Researcher: The starting design is an antibody Fv against a DUF2489 domain-containing protein from Sphingomonadaceae, with each chain numbered sequentially.

Target: MSLNAIDIEQARERISVMANAMLSGDCSYIEGVRTICGLFQRARVDRFAEPFITFVAIDSETDAVPVSKVREQWHSDAKVKFETEWNEAESYAKLVGEPACRAAIAWVRQHPTYGS

Starting design: VH: QVQLTESGPGLVAPSQSLSITCTVSGFLHKYDYDHWVRQPPGKGLEWLVVIDNDADERYNSALKSRLSISKDNSKSQVFLKMNSLQTDDTAMYYCARGVFMDYWGQGTTLTVSS VL: DIELTQSPATLSVTPGDSVSLSCRASQSVDNHLHWYQQKSHESPRLLIKYAFPLESGIPSRFSGSGSGTDFTLSINSVETEDFGMYFCQQIRVTPITFGGGTKLEIK

This is the structural model for those sequences.
């Protein structure tokens, strides 16, 4: 197995692991999608096709929502507004992303690498 | 507020090449898609090509041999080139941004006529 | 390629009528079907993503339904501002494709 094939396989496995964490509730959909989208190039997946285009869509729709470490420095009024926006964005991300996670896990199992 | 503006040559002779620029102002996402779509007079919409922020591209396979897309993120510009123009390439040409093409420009008319 | 077939090609109605526009996909697109409105001399305007969620600012008289291959856009009590062309779109796979459109016109 070439070094390129190893890198691709590891990136694809990380996508599957993250998708499973999102399904189980161990990771939010907003943050999980951001992680998965960051793996697309290394994993050599087609981000213009399902299920990966769905992760791109979620990431784009939820891009404005700050992640947890940024919000810890906010005033209490800003935290209340952020909680509402985050909950709404997370609900959308889960609604659209749950089937995409299942499809991504299946896709990774069905597409072993051959050095690419 | 995201705004897109197309600029192009207007009138081109057959067999010539088209070059159109889309200037995008406002919001930029790491994973946003930029599309080109055309609409012949009185007809439906035909998707041509998409490019993402990493300059990966996907083409309408029927037109791929004649199309190229590129972008300059520093100028917030997206470029379409189409070779070997014929009269049936006459259309309104739009750029659009977003996975779902949430934002559209006003379009620029191309007429291919001798 | 996924073909989207819209019917009818034209609907002629009086303001106040309720209408349904059909879009049929040549293969399943799950709920990944989107609807656009295009008024005369304007660029398309996104109405619906994923078959039924409304975009912000879209009147509640618009609704979407369907999944798989058969989708419907409904307009309850058409208003004069609703006349124009309506297109469905899929993005499940490239090439991205649009339906041929339904023209909603005043009778």
């Amino acid at each position: 197995m070439s070094l390129n094939a190893i890198d691709i396989e590891q990136a694809r496995e990380r996508i599957s692991v993250m998708a499973n964490a999102m399904l189980s509730g161990d990771c939010s959909y907003i943050e999980g999608v951001r992680t998965i989208c960051g793996l697309f190039q290394r994993a050599r997946v087609d981000r213009f096709a399902e299920p990966f285009i769905t992760f791109v869509a979620i990431d784009s729709e939820t891009d404005a929502v700050p992640v947890s470490k940024v919000r810890e420095q906010w005033h209490s009024d800003a935290k209340v507004k952020f909680e509402t926006e985050w909950n709404e964005a997370e609900s959308y991300a889960k609604l659209v992303g749950e089937p995409a996670c299942r499809a991504a896990i299946a896709w990774v199992r069905q597409h072993p690498t051959y050095g690419s | 507020q995201v705004q897109l503006t197309e600029s192009g040559p207007g009138l081109v002779a057959p067999s010539q090449s088209l070059s159109i620029t889309c200037t995008v102002s406002g919001f930029l996402h790491k994973y946003d898609y930029d599309h080109w779509v055309r609409q012949p007079p009185g007809k439906g919409l035909e998707w041509l090509v998409v490019i993402d922020n990493d300059a990966d591209e996907r083409y309408n396979s029927a037109l791929k041999s004649r199309l190229s897309i590129s972008k300059d993120n520093s100028k917030s510009q997206v470029f379409l080139k189409m070779n070997s123009l014929q009269t049936d390439d006459t259309a309104m040409y739009y750029c659009a941004r977003g996975v779902f093409m949430d934002y559209w420009g006003q379009g620029t008319t191309l007429t291919v006529s001798s | 390629d996924i073909e989207l077939t819209q019917s009818p090609a034209t609907l002629s109605v009086t303001p106040g009528d309720s209408v349904s526009l059909s879009c049929r996909a040549s293969q399943s697109v799950d709920n990944h079907l989107h609807w656009y409105q295009q008024k005369s001399h304007e660029s398309p305007r996104l109405l619906i993503k994923y078959a039924f969620p409304l975009e912000s600012g879209i009147p509640s008289r618009f609704s979407g339904s369907g999944s798989g291959t058969d989708f419907t856009l409904s307009i309850n009590s058409v208003e004069t501002e609703d006349f124009g062309m309506y297109f469905c779109q899929q993005i499940r796979v490239t090439p991205i494709t649009f339906g041929g459109g339904t023209k909603l016109e005043i009778k």

How does it sit?

Modeller: Every structure and effect here is computed, and none is measured. Heavy-chain CDR-H2 meets the target's D46–F48 loop, while CDR-H1 and CDR-H3 rest against the target helix bearing I53, V56 and A57. The light chain reaches target E50, E61 and V96.

Researcher: The first candidate is heavy-chain D56->E. The aspartate forms a salt bridge with target R47 and touches F48. What happens?

Modeller: Predicted binding is essentially unchanged. Glutamate keeps the F48 contact without the bridge, which therefore seems dispensable. The starting design remains the incumbent.

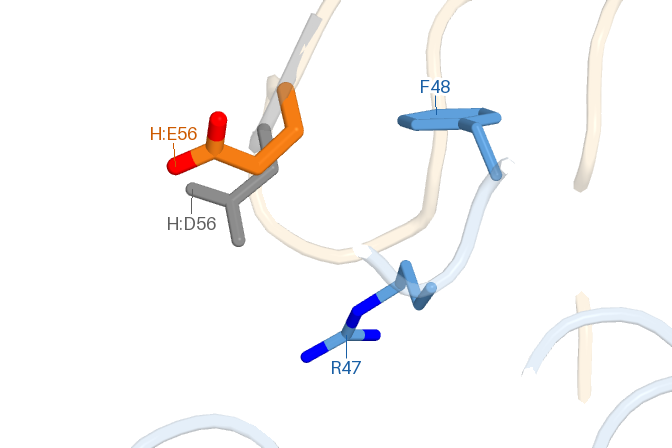
Heavy-chain D56->E beside target R47 and F48, with the old side chain gray, the new orange and the target blue. Dashes in these pictures mark polar contacts in a single prediction; only those that persist from model to model count as bonds in the text.

Researcher: What about heavy-chain Y33->H + R58->M + light-chain I91->F? Y33 hydrogen-bonds to target R47's backbone and lies against F48, I53 and V56. R58 pairs with target D46 and touches F48, while I91 grazes F48 and I53.

Modeller: Predicted binding is reduced, and the pose becomes uncertain. Losing tyrosine's packing or arginine's charge could be responsible, but the effects are inseparable.

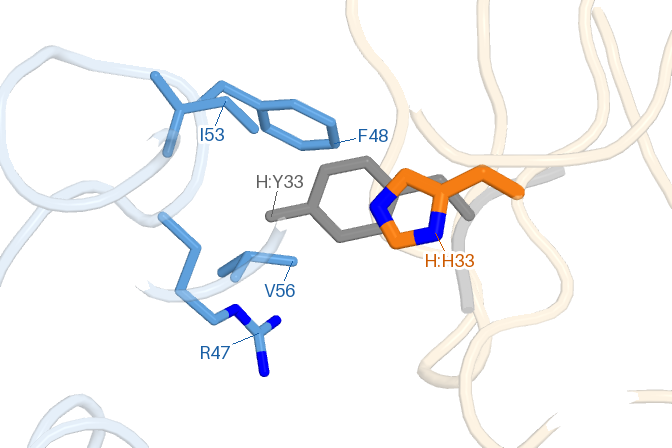
Heavy-chain Y33->H with target R47, F48, I53 and V56.

Researcher: And heavy-chain H29->N + Y33->E + V50->L? Besides Y33's contacts, H29 hydrogen-bonds to target D63, and V50 touches target F48.

Modeller: This greatly reduces predicted binding, leaving no reliable pose. A charge against the hydrophobic patch is one plausible cause, and crowding by leucine is another.

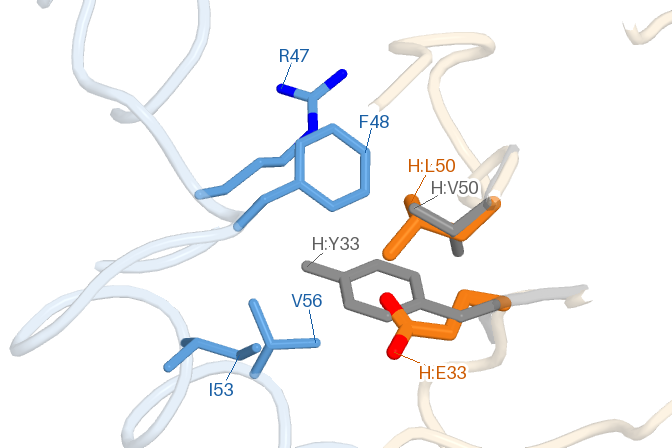
Heavy-chain Y33->E + V50->L laid onto the earlier pose, with target R47, F48, I53 and V56.

Researcher: Take heavy-chain H29->G + Y31->N. H29 holds target D63, and Y31 leans on target C37 and V56.

Modeller: Predicted binding is about the same. Glycine only brushes D63 and asparagine finds no stable partner, but heavy-chain K30's backbone now hydrogen-bonds to D63, perhaps compensating.

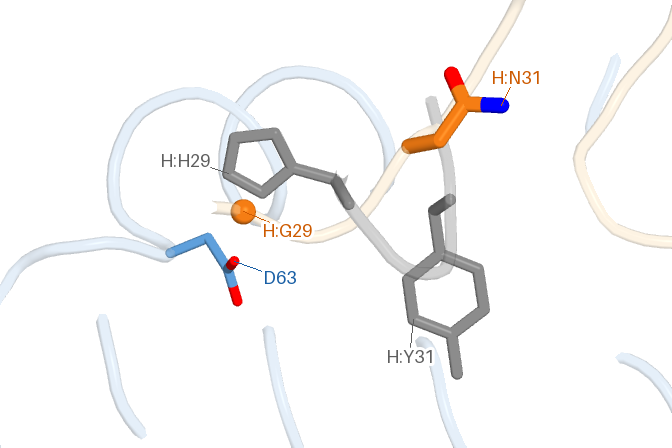
Heavy-chain Y31->N + H29->G near target D63, with the old binder laid onto the new pose.

Researcher: What does heavy-chain V50->F do alone, where valine meets target F48?

Modeller: Predicted binding is sharply reduced, and the complex has no dependable arrangement. The ring probably crowds the space that F48 needs.

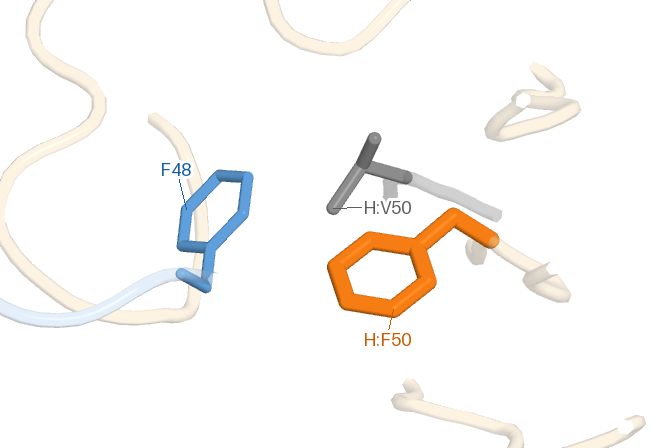
Heavy-chain V50->F beside target F48.

Researcher: How about heavy-chain H29->P + Y31->N, at the same contacts with target D63, C37 and V56?

Modeller: It leaves predicted binding practically unchanged. Proline rests on target S60, asparagine skims V56, D59 and S60, and heavy-chain D56 loses its bridge. This edge appears tolerant.

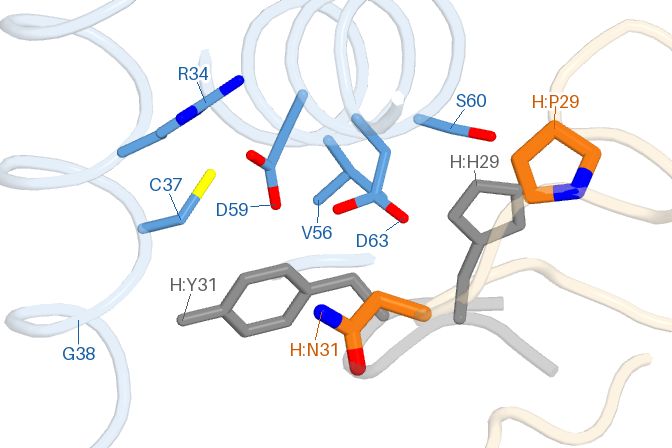
Heavy-chain Y31->N + H29->P with target C37, V56, D59, S60 and D63.

Researcher: Consider heavy-chain D54->T + light-chain I91->V. D54 pairs with target R47, and I91 lightly touches target F48 and I53.

Modeller: Predicted binding is again about level. Threonine grazes target Q41 and R47, and valine grazes I53. Heavy-chain D56's bridge also goes, so heavy-chain D52 may be enough for R47.

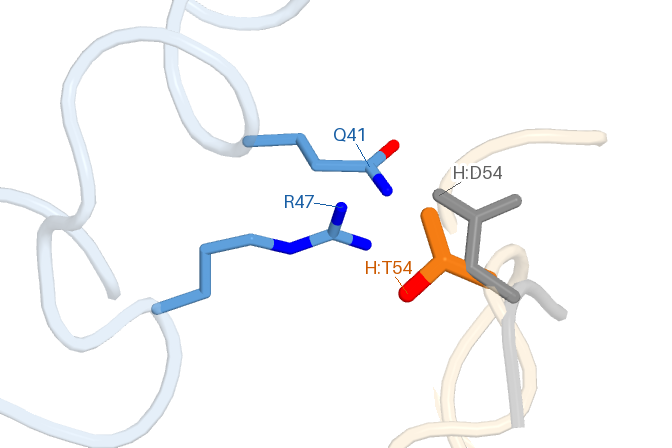
Heavy-chain D54->T near target Q41 and R47.

Researcher: And heavy-chain V99->R + light-chain I91->D? V99 nestles against target I53, V56 and A57, with I91 at that patch's margin.

Modeller: Predicted binding is much reduced, with no trustworthy pose. Both substitutions bring charge to a nonpolar surface, so either could be costly. The starting design is still the incumbent.

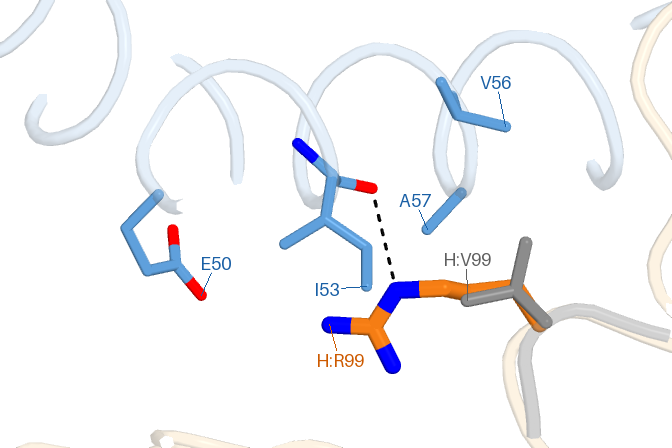
Heavy-chain V99->R with target E50, I53, V56 and A57.

Researcher: What of light-chain H32->N + P53->V? H32 touches and hydrogen-bonds to target E50, while P53 has no lasting contact.

Modeller: Predicted binding is improved, making this the incumbent. Asparagine keeps the E50 bond and valine reaches target Y92. Heavy-chain Y31 gains a bond to target D59, while heavy-chain H29 and Y33 lose theirs. Added nonpolar contact may help, though neither substitution is isolated.

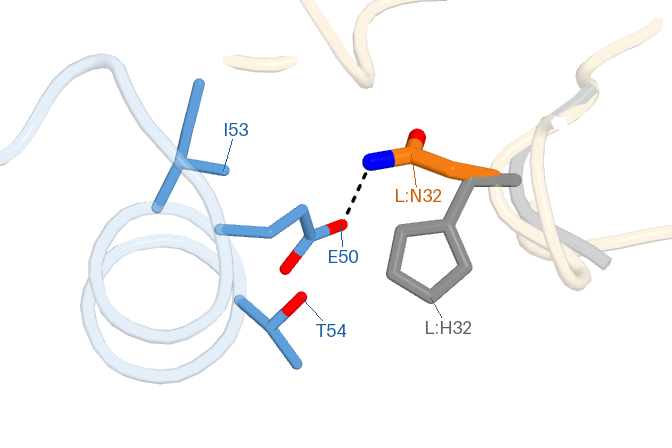
Light-chain H32->N with target E50, I53 and T54.

Researcher: Next is heavy-chain D54->E + F100->N + light-chain V53->D. These residues contact target R47, A57 and Y92, respectively.

Modeller: The result is a large reduction in predicted binding and an unresolved pose. Two nonpolar contacts turn polar, and the added negative charge may suit this acidic target poorly.

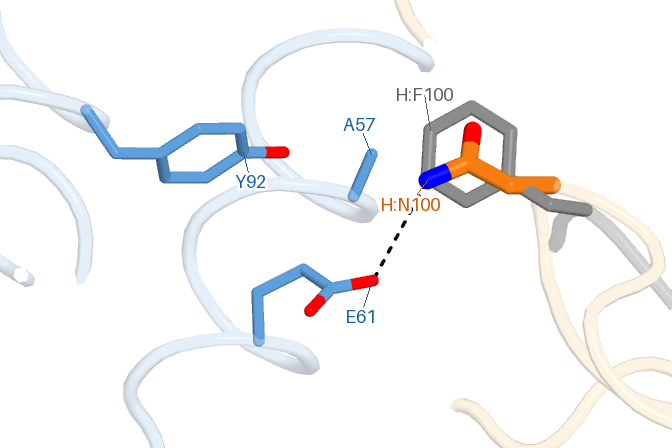
Heavy-chain F100->N with target A57, E61 and Y92.

Researcher: What about light-chain I96->F, where isoleucine makes no consistent contact?

Modeller: That improves predicted binding and becomes the incumbent. The ring reaches target I53, probably filling a gap. Heavy-chain Y33 regains its I53 contact and its bond to target R47, although heavy-chain K30 and Y31 let go of target D59.

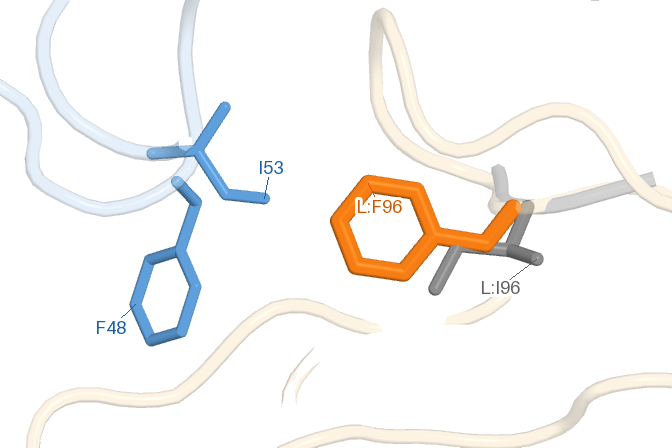
Light-chain I96->F beside target F48 and I53.

Researcher: And heavy-chain Y33->H + D52->R? Y33 spans target R47, F48, I53 and V56, while D52 bridges to R47 and touches F48.

Modeller: Predicted binding is severely reduced. Histidine retains only F48, and arginine puts a positive charge beside R47. Lost packing and repulsion probably both matter.

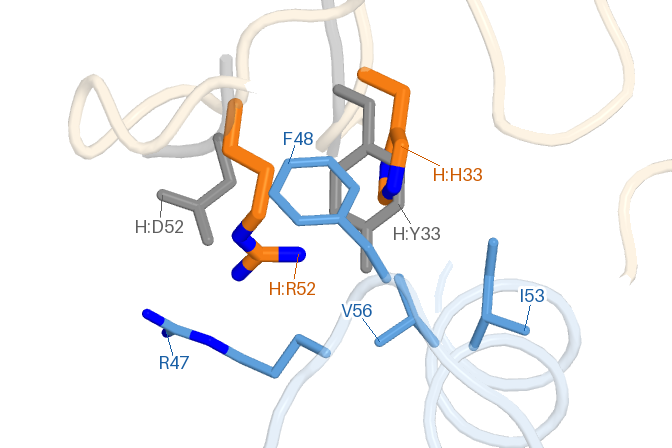
Heavy-chain Y33->H + D52->R with target R47, F48, I53 and V56.

Researcher: Take light-chain Y50->M + F96->I. Y50 hydrogen-bonds to target T54 and touches V96, and F96 meets target I53.

Modeller: Here predicted binding is greatly reduced. Methionine touches target A57 and V96 but lacks the T54 bond, and isoleucine loses I53. The drop exceeds F96's earlier gain, suggesting that Y50 matters too.

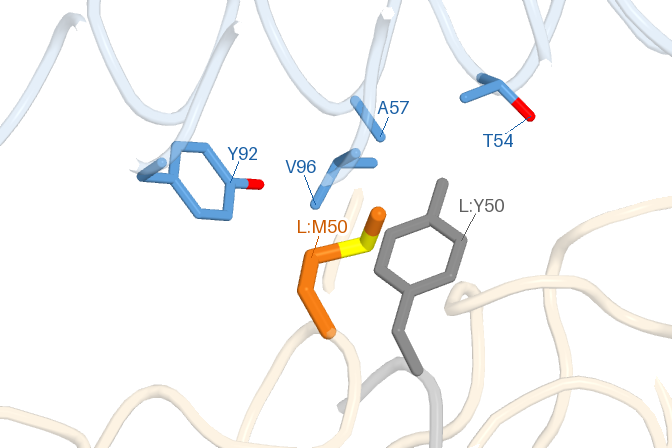
Light-chain Y50->M with target T54, A57, Y92 and V96.

Researcher: How does light-chain D30->G + I91->Q + R92->Q fare? D30 has no regular partner, I91 grazes target I53, and R92 now only skims target F48, A49 and E50.

Modeller: With predicted binding improved, it becomes the incumbent. Q92 lies against E50 and forms a backbone-to-backbone hydrogen bond with it, Q91 brushes E50 and I53, and G30 stays clear. Light-chain F96 adds target F48, and heavy-chain K30 pairs with target D59 again. Closer seating may explain the joint gain.

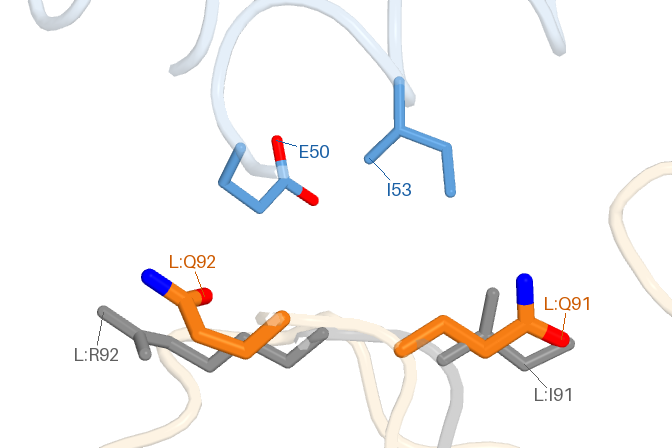
Light-chain R92->Q + I91->Q beside target E50 and I53.

Researcher: What about heavy-chain H29->G + F100->L? H29 now just brushes target S60 and D63, while F100 rests on target A57 and E61.

Modeller: Predicted binding is essentially unchanged, so the incumbent stays. Glycine grazes D63 and leucine has no persistent contact. New links from heavy-chain K30 to D63 and Y31 to target D59 may offset the losses.

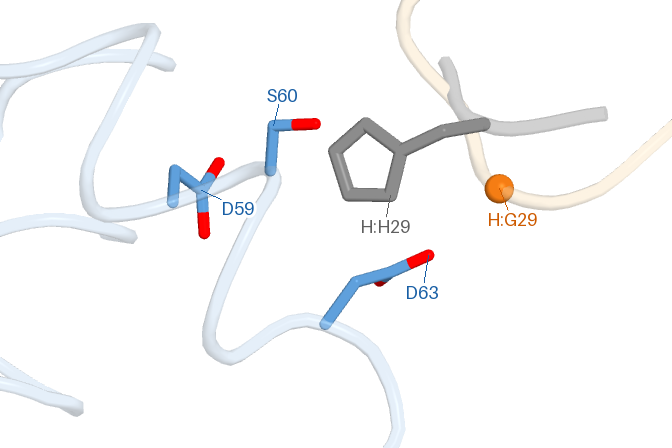
Heavy-chain H29->G near target D59, S60 and D63.

Researcher: And heavy-chain Y33->E + D54->P + F100->L? Y33 covers target F48, I53 and V56 and bonds to R47, D54 bridges to R47, and F100 touches target A57 and E61.

Modeller: Predicted binding is reduced steeply. Glutamate pairs with R47 but abandons the hydrophobic patch, proline and leucine hold nothing, and light-chain Q92's backbone bond disappears. A salt bridge seems a poor exchange for the ring, although proline may also distort its loop.

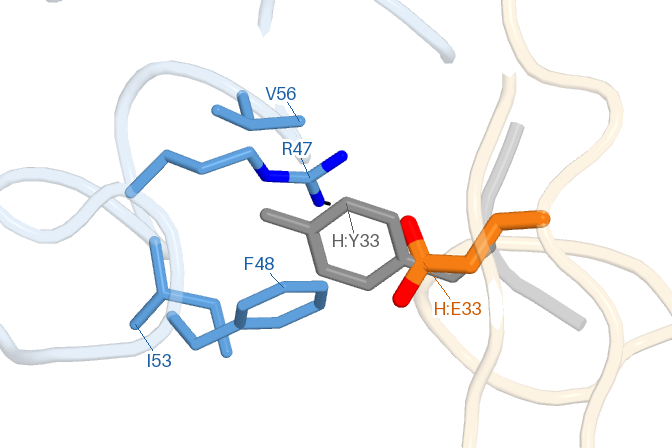
Heavy-chain Y33->E with target R47, F48, I53 and V56.

Researcher: What about heavy-chain Y33->W + F100->L, replacing those same two rings?

Modeller: Predicted binding is improved, and this becomes the incumbent. Tryptophan covers target F48, I53 and V56 without the R47 bond, leucine stays out of contact, and heavy-chain Y31 bonds to target D59. Since F100->L also appears in a neutral candidate, the broader ring is the likelier cause, though it is not isolated.

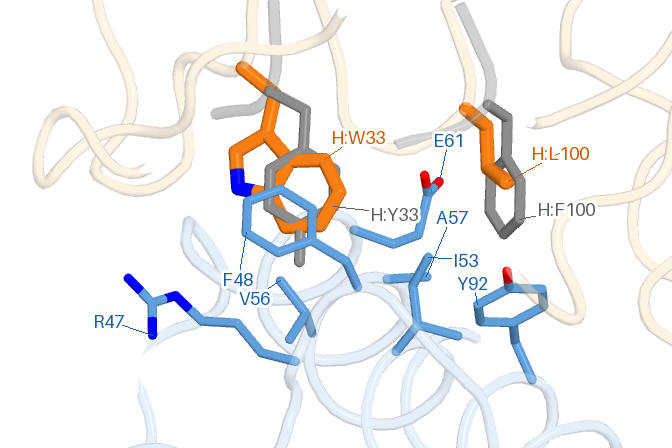
Heavy-chain Y33->W + F100->L with target R47, F48, I53, V56, A57, E61 and Y92.

Researcher: Which design is best overall?

Modeller: That last one, with a confident modelled interface and predicted binding greatly improved over the start. It carries heavy-chain Y33->W + F100->L and light-chain D30->G + H32->N + P53->V + I91->Q + R92->Q + I96->F.

Final design: VH: QVQLTESGPGLVAPSQSLSITCTVSGFLHKYDWDHWVRQPPGKGLEWLVVIDNDADERYNSALKSRLSISKDNSKSQVFLKMNSLQTDDTAMYYCARGVLMDYWGQGTTLTVSS VL: DIELTQSPATLSVTPGDSVSLSCRASQSVGNNLHWYQQKSHESPRLLIKYAFVLESGIPSRFSGSGSGTDFTLSINSVETEDFGMYFCQQQQVTPFTFGGGTKLEIK

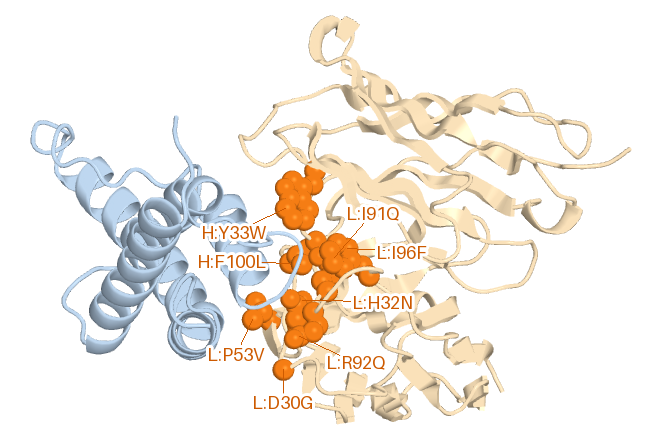
The final complex, with the target pale blue, the binder pale orange and side chains that differ from the start as orange spheres.

Researcher: What does this target want from a binder?

Modeller: The predictions favor covering target F48, I53, V56 and A57 with large aromatics at heavy-chain 33 and light-chain 96, and compact nonpolar residues at heavy-chain 50 and 99. Around that patch, they favor heavy-chain D52 against target R47 and heavy-chain R58 against target D46. Light-chain N32 and Q92 suit target E50, light-chain Y50 suits target T54, and light-chain V53 suits target Y92. Much of this rests on combined substitutions.

Heavy-chain 29, 31, 54, 56 and 100 tolerate some change. The predictions disfavor bulk at heavy-chain 50, histidine or glutamate at heavy-chain 33, positive charge facing target R47, and charges on the hydrophobic patch.